Substitutions in a minibinder against a Flavobacteriales VRR-NUC domain-containing protein

The binder covered a largely hydrophobic surface of its target, a VRR-NUC domain-containing protein from Flavobacteriales. This surface spanned helices, strands and loops, and included several basic side chains. All complexes were modeled, and the binding outcomes are predictions drawn from them rather than measurements.

Target sequence, possibly a single domain: MTKEEILQQSVADYLRLQYSKILFCHIANERKTSPARGAKLKRLGVKSGMPDVMVFQPKFIKNGNNIIEGISNIGLAIELKIEPNKPSENQLKVLAHLKSVGWKCAVCYSFDESKTVIDDYFN

Starting binder, 67 residues: MTPAEIIEIVLEIMEEMGPYPSPELKEFYKAYAKIIEKRENGEEVTEEDREEFRRAAERVYEALARQ

Folding the sequences together gives this model.
């Protein structure tokens, strides 16, 4: 496996094991587990420049009594890279648009960086 | 691509991912998409729209608490 494939698999495994009840999409990993779903997700996501990981869970803002005051983010979007590779211009544009409409967005270059971003989002 | 077009693709991707943790989650993202479409079309996001969105978010939170 390439370094990038190892990173992708490690992040997907972390989400699946640590956040097992959370709905998320990891396009590269979905191809491995469901070829039909993977083909459709590749068509939708790869052509458009969608992030590698999309977490479909709003982040809530709570007061001291656990009463919801609102949400800080609609979801979490992560692009995964191995140095010296960088997100394409189209990938950066997609991330900027997602951020502009309420998504938490990150570009992560390691498992540890990805884990920190994910854990902070759910904290 | 515009932000609205990006969100449409995101929602198509989400639709493929089922099963959902709760039906409230799907309704939340529908309410979110409505607000984004209004913003992109230059329409006013009313207080009623904001209340609907907030209520949808509350229902997701309550559904998660039941788990």
């Amino acid at each position: 496996m390439t370094k990038e494939e190892i990173l992708q698999q490690s992040v997907a495994d972390y989400l699946r094991l640590q956040y097992s009840k959370i709905l998320f999409c990891h396009i590269a990993n979905e191809r491995k587990t469901s070829p039909a779903r993977g083909a459709k997700l590749k068509r939708l996501g790869v052509k458009s420049g969608m992030p590698d990981v999309m977490v479909f869970q709003p982040k809530f803002i709570k007061n001291g009594n656990n009463i919801i005051e609102g949400i800080s983010n609609i979801g979490l979007a992560i692009e995964l890279k191995i140095e010296p590779n960088k997100p394409s211009e189209n990938q950066l544009k997609v991330l900027a648009h997602l951020k502009s409409v309420g998504w938490k967005c990150a570009v992560c270059y390691s498992f540890d960086e990805s884990k920190t971003v994910i854990d902070d989002y759910f904290n | 691509m515009t932000p609205a077009e990006i969100i449409e693709i995101v929602l198509e991707i989400m639709e493929e991912m089922g099963p959902y943790p709760s039906p409230e989650l799907k309704e939340f993202y529908k309410a979110y998409a409505k607000i984004i479409e209004k913003r992109e079309n230059g329409e006013e996001v009313t207080e009623e729209d904001r209340e609907e969105f907030r209520r949808a978010a509350e229902r997701v939170y309550e559904a998660l608490a039941r788990q």

Binder helix 1 lay across target L41, L44, F56 and V101. Helix 2 met target F56, P58 and I74, and helix 3 reached target F60 and I68. Below, residues belong to the binder unless labeled as the target's.

Step 1. E16M and Y29N were introduced together. E16 in helix 1 had formed a salt bridge with target K40, while Y29 in helix 2 had rested on target F56 and I74 and hydrogen-bonded to the target backbone. There was reason to expect much weaker binding. No reliable pose emerged, and the loss of charge could not be separated from the loss of the ring.

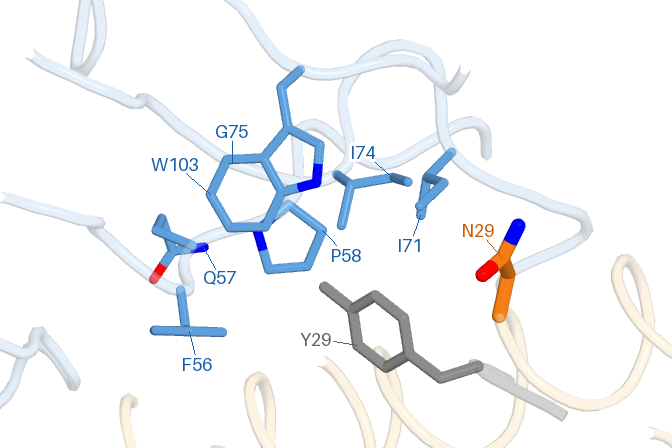
Y29N is shown near target F56, Q57, I74 and W103, with the old side chain gray, the new one orange and target residues blue. In every panel, a dashed line is a polar contact in that particular model; a bond that most other predictions lack is treated as absent in the text.

Step 2. P21A replaced a loop proline that lay against target L23. The model suggested higher affinity, and the substitution was kept. Alanine only grazed target L23, but helix 1 gained contacts with target I27, R37 and S48. Relaxing the loop may have let that helix settle better.

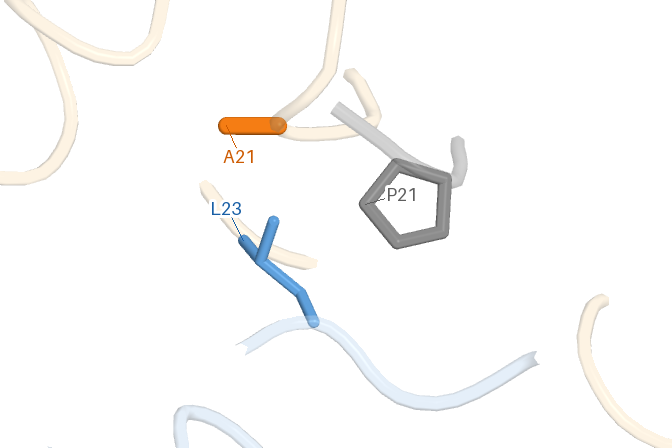
P21A is shown beside target L23, with the old binder superimposed on the new pose.

Step 3. Y61L changed a helix 3 residue touching target F60, K62 and I68. Introducing it left predicted affinity about the same, and it was not retained. Leucine still reached target F60 and I68, suggesting that the ring was dispensable.

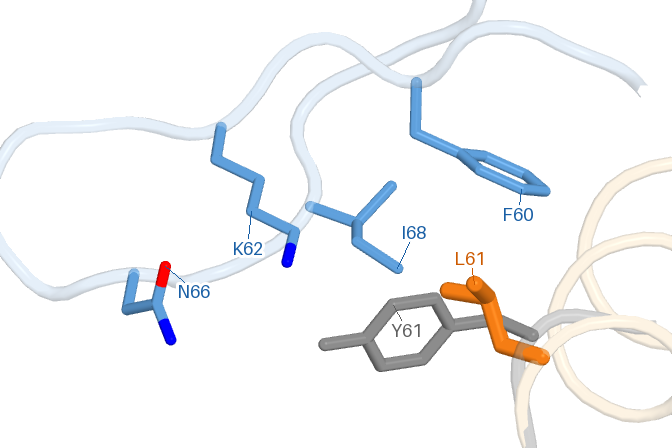
Y61L is shown with target F60, K62 and I68.

Step 4. F28S and Y32R altered helix 2, where F28 had contacted target P58, I71 and I74, and Y32 target I74 and V101. In the model, the pair probably impaired binding, and it was dropped. Serine made no lasting contact, while arginine kept a hydrogen bond to the backbone of target V101 but lost the packing there. Reduced hydrophobic coverage was a plausible cause.

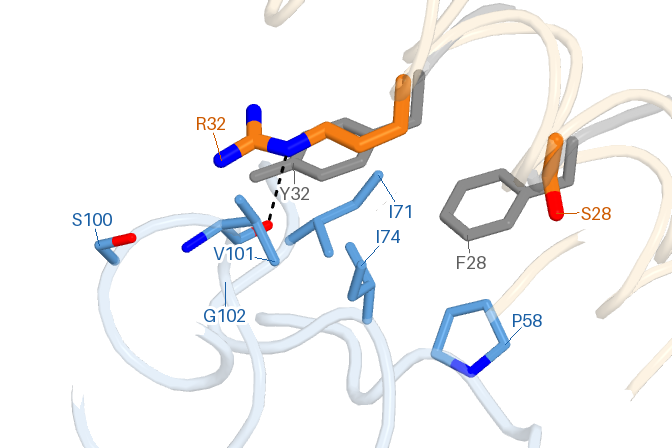
F28S and Y32R are shown with target P58, I71, I74 and V101.

Step 5. Y20F removed the hydroxyl from a loop residue that now leaned on target K32. When it was modeled, the complex was about as stable, and tyrosine stayed. Phenylalanine made the same contact, so the hydroxyl apparently added little.

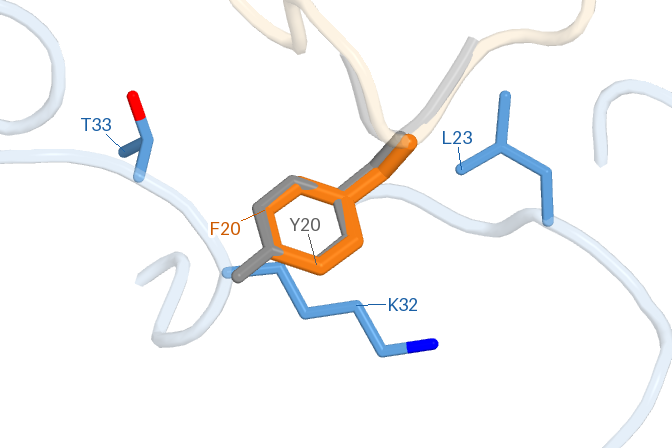
Y20F is shown with target L23, K32 and T33.

Step 6. M17S was paired with A21I. M17 in helix 1 had touched target L23, C25 and E30, and A21 had brushed target L23. Predicted binding moved downward, and neither was kept. Serine made only glancing contacts, and isoleucine gained no hold on target L23. An underfilled patch, a strained loop or both could have been responsible.

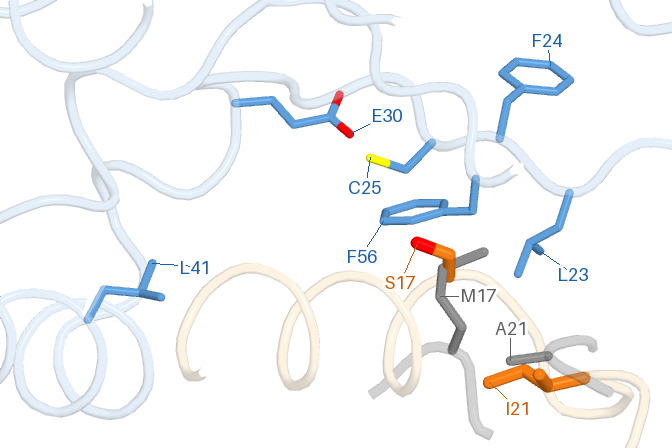
M17S and A21I are shown with target L23, C25, E30 and F56.

Step 7. M17L and Y32K replaced the methionine on target L23, C25 and E30 and the tyrosine on target I74 and V101. Stronger binding was expected, and this became the best design so far. Leucine preserved the methionine's contacts and added target F56, whereas lysine scarcely reached the target. Y29 also gained target W103. Better hydrophobic packing was a likely explanation, although neither substitution was tested alone.

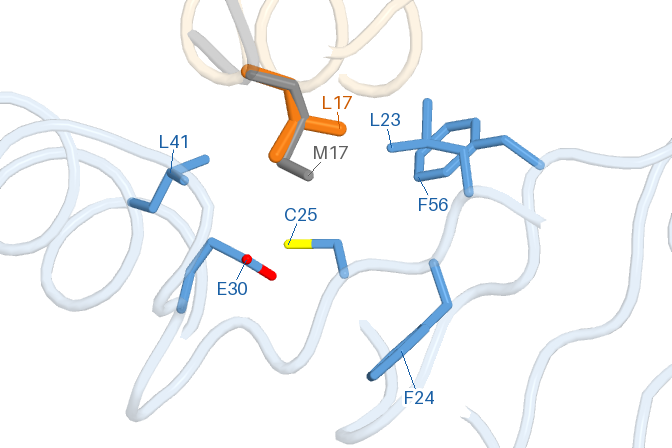
M17L is shown with target L23, C25, E30 and F56.

Step 8. E16P and L64G replaced the glutamate against target K40 and L41 and a helix 3 leucine then touching target I22. The model suggested lower affinity, and both were discarded. Proline met target R37 but could not form the salt bridge, and glycine held no steady contact. Both residues also tend to destabilize helices, which may have contributed.

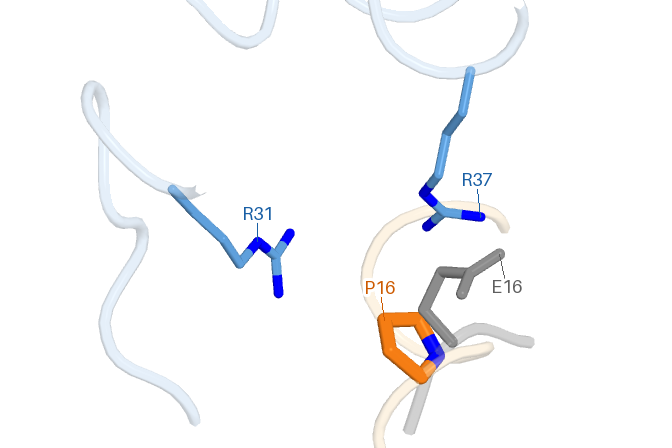
E16P is shown with target R31 and R37, with the old binder superimposed on the new pose.

Step 9. I7M, K26L and I36V came together. I7 in helix 1 had skimmed target I74 and V101; in helix 2, K26 had no stable contact and I36 touched target V101. Introducing them raised predicted affinity, and all three were carried forward. Methionine settled against target I74 and V101, L26 stayed off the interface, and valine kept the isoleucine's contact. Methionine's longer reach may have helped, but its share was not isolated.

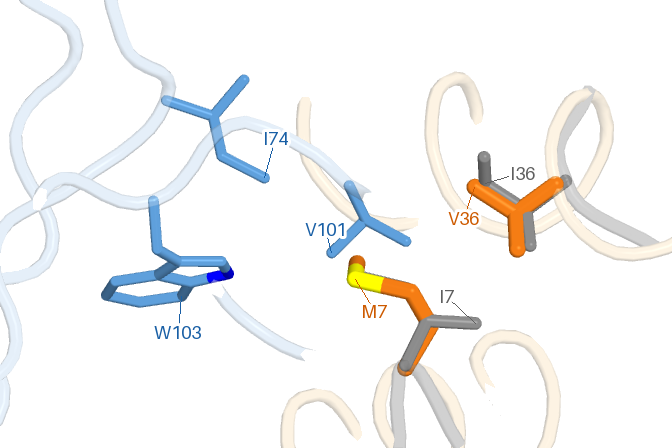
I7M and I36V are shown with target I74, V101 and W103.

Step 10. M14N in helix 1 and Y29I changed two residues lying on target F56. Y29 had also touched target I74 and W103 and hydrogen-bonded to the backbone of target Q57 and I74. The pair was predicted to impair binding severely and was dropped. Asparagine still met target F56, but isoleucine lost all of the tyrosine's other interactions. Its shorter reach, or a polar amide on a hydrophobic surface, could explain the decline.

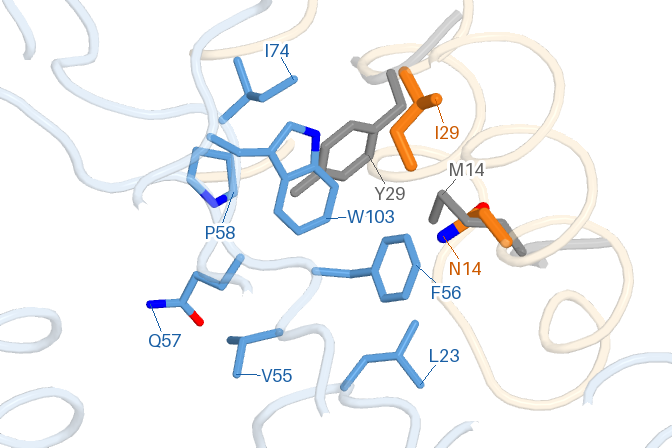
M14N and Y29I are shown with target F56, Q57, I74 and W103.

Step 11. A21R replaced the loop alanine that lightly touched target L23. The modeled complex was destabilized, and alanine stayed. Arginine made similarly faint contact, so the contacts did not explain the result. The loop may prefer a small residue.

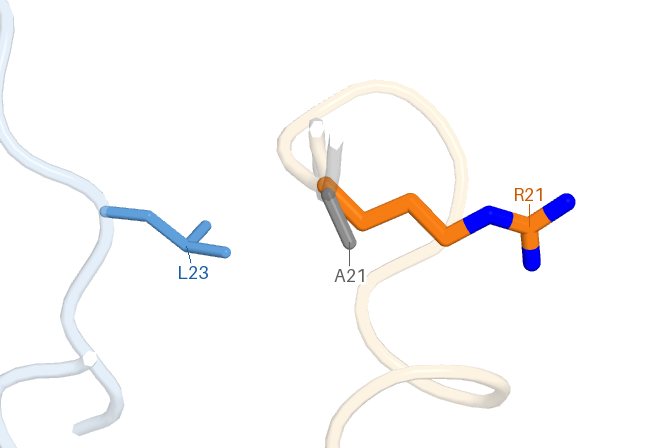
A21R is shown beside target L23.

Step 12. F53Y and A57I altered helix 3, where F53 touched target I71 and A57 grazed target F60, I68 and I71. Predicted binding showed no clear shift, and neither was kept. Isoleucine engaged target F60 and I71, while tyrosine made only light contact. The effects may have been small or offsetting.

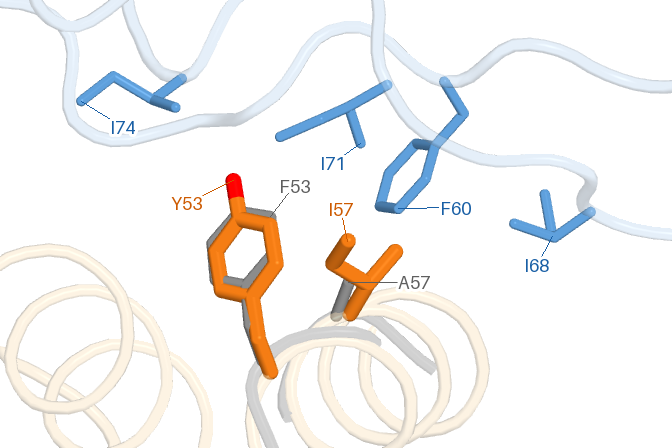
F53Y and A57I are shown with target F60, I68, I71 and I74.

Step 13. E12V changed a helix 1 residue resting on target L44. Binding was expected to be neither stronger nor weaker, and glutamate stayed. Valine made the same contact, which apparently did not depend on charge.

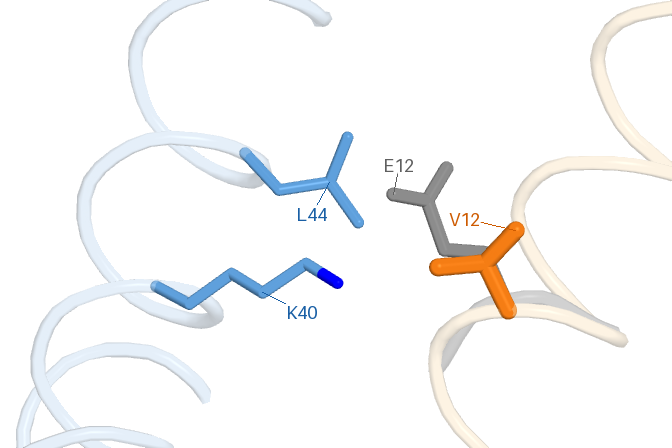
E12V is shown with target K40 and L44.

Step 14. Y29S alone replaced the tyrosine among target F56, I74 and W103. The model suggested far lower affinity, and the substitution was rejected. The binder could no longer be placed with confidence. Serine was presumably too small and polar to fill this hydrophobic site.

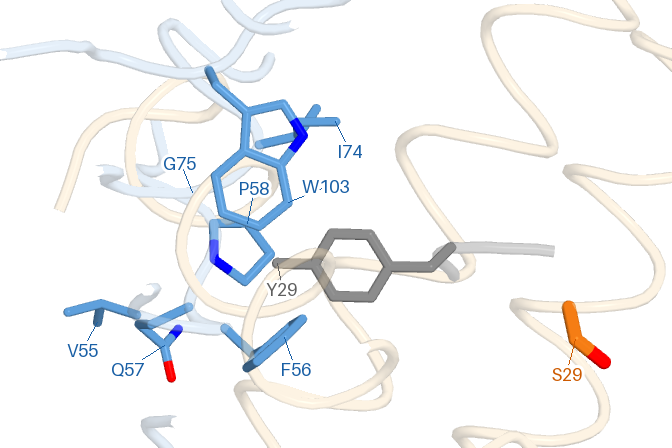
Y29S is superimposed on the earlier design's pose, near target F56, I74 and W103.

Step 15. E16T and Y29H replaced the salt-bridge partner of target K40 and the ring against target F56, I74 and W103. Introducing them sharply lowered predicted affinity, and both were dropped. No dependable pose was found. Histidine's smaller, more polar ring may have fitted poorly, though the loss of the glutamate could also have mattered.

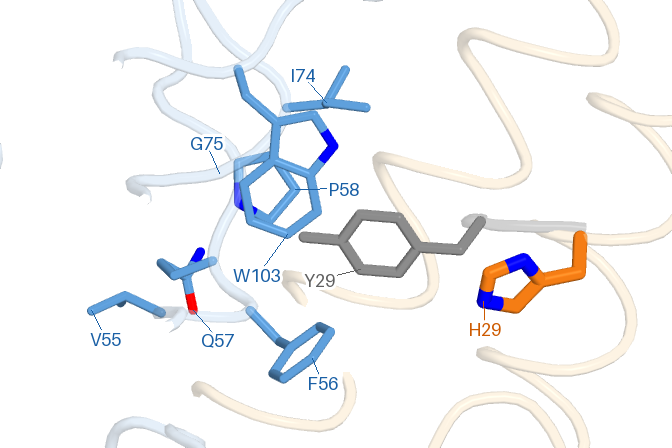
Y29H is superimposed on the earlier design's pose, near target F56, I74 and W103.

Step 16. Y29F removed the hydroxyl bonded to the backbone of target Q57 and I74, and Y61R replaced the ring on target F60, K62 and I68. The modeled complex was essentially unaffected in stability, and neither was retained. Phenylalanine lost the hydrogen bonds but still lay against target F56, I74 and W103, while arginine kept only target F60. Ring packing therefore seemed to matter more at position 29 than hydrogen bonding.

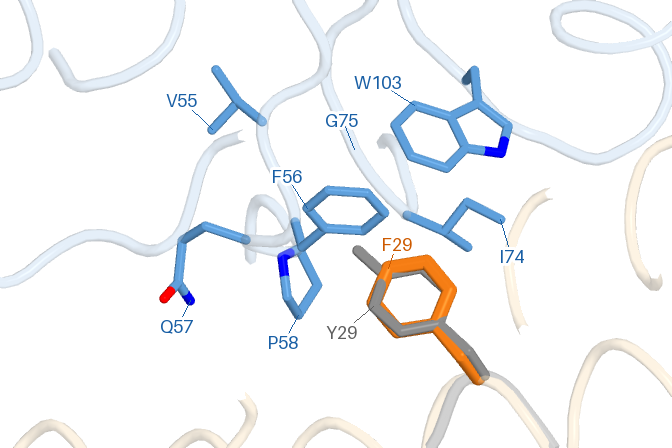
Y29F is shown with target F56, Q57, I74 and W103.

Step 17. A57V enlarged the helix 3 alanine that just reached target F60, I68 and I71. Predicted binding probably changed little, and alanine stayed. Valine pressed against target F60 and I71, suggesting that extra packing here brought little benefit.

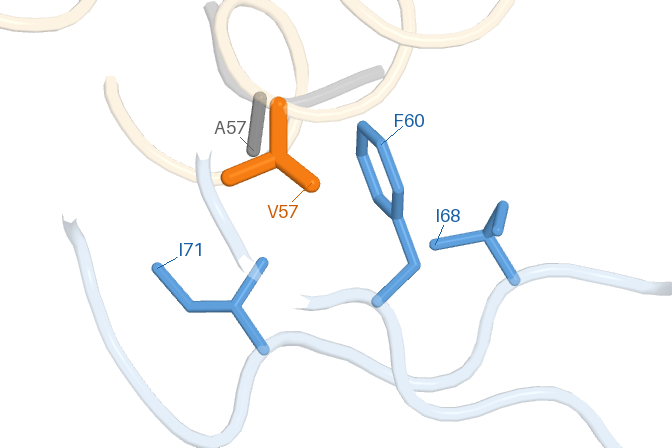
A57V is shown with target F60, I68 and I71.

Step 18. N41R changed a helix 2 residue with no persistent target contact. Predicted binding stayed about level, and the substitution was not kept. Arginine also made no lasting contact, presumably because it lay too far away.

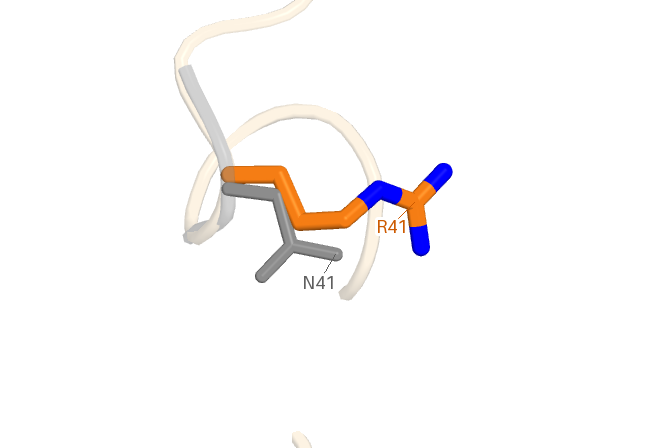
N41R is shown with no target residue near enough to be drawn.

The best design overall came from step 9 and carried I7M, M17L, P21A, K26L, Y32K and I36V. It was predicted to bind far better than the starting binder, and its interface was modeled with confidence.

Final binder: MTPAEIMEIVLEIMEELGPYASPELLEFYKAKAKIVEKRENGEEVTEEDREEFRRAAERVYEALARQ

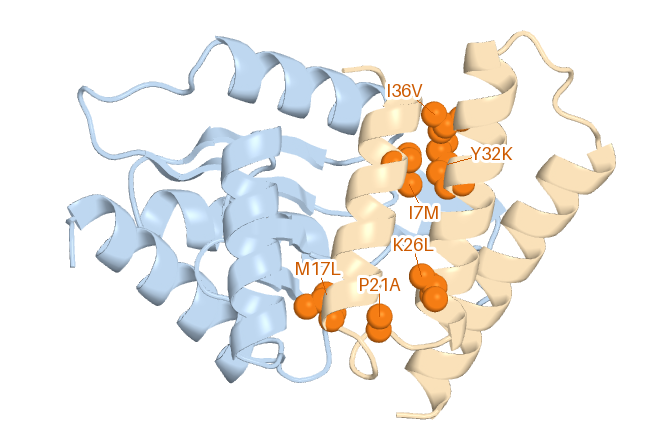
The whole final complex is shown with the target pale blue, the binder pale orange and the side chains that differ from the start as orange spheres.

The predictions most clearly favored a large aromatic ring at position 29, against target F56, I74 and W103. Tyrosine or phenylalanine served, whereas every variant with a smaller residue there fared much worse, although only serine was tested alone. Hydrophobic I6, I9, V10, I13, M14 and F28 supplied much of the remaining packing, and E16 paired with target K40. Leucine at 17, reaching target F56, and methionine at 7, reaching target I74 and V101, each belonged to a favored combination. Loop position 21 favored alanine over proline or arginine.

The predictions argued against combinations that put serine at 17 or 28, removed the glutamate at 16, or placed proline and glycine within helices. Positions 12, 20, 41, 53, 57 and 61 tolerated the substitutions tried but offered no clear gain.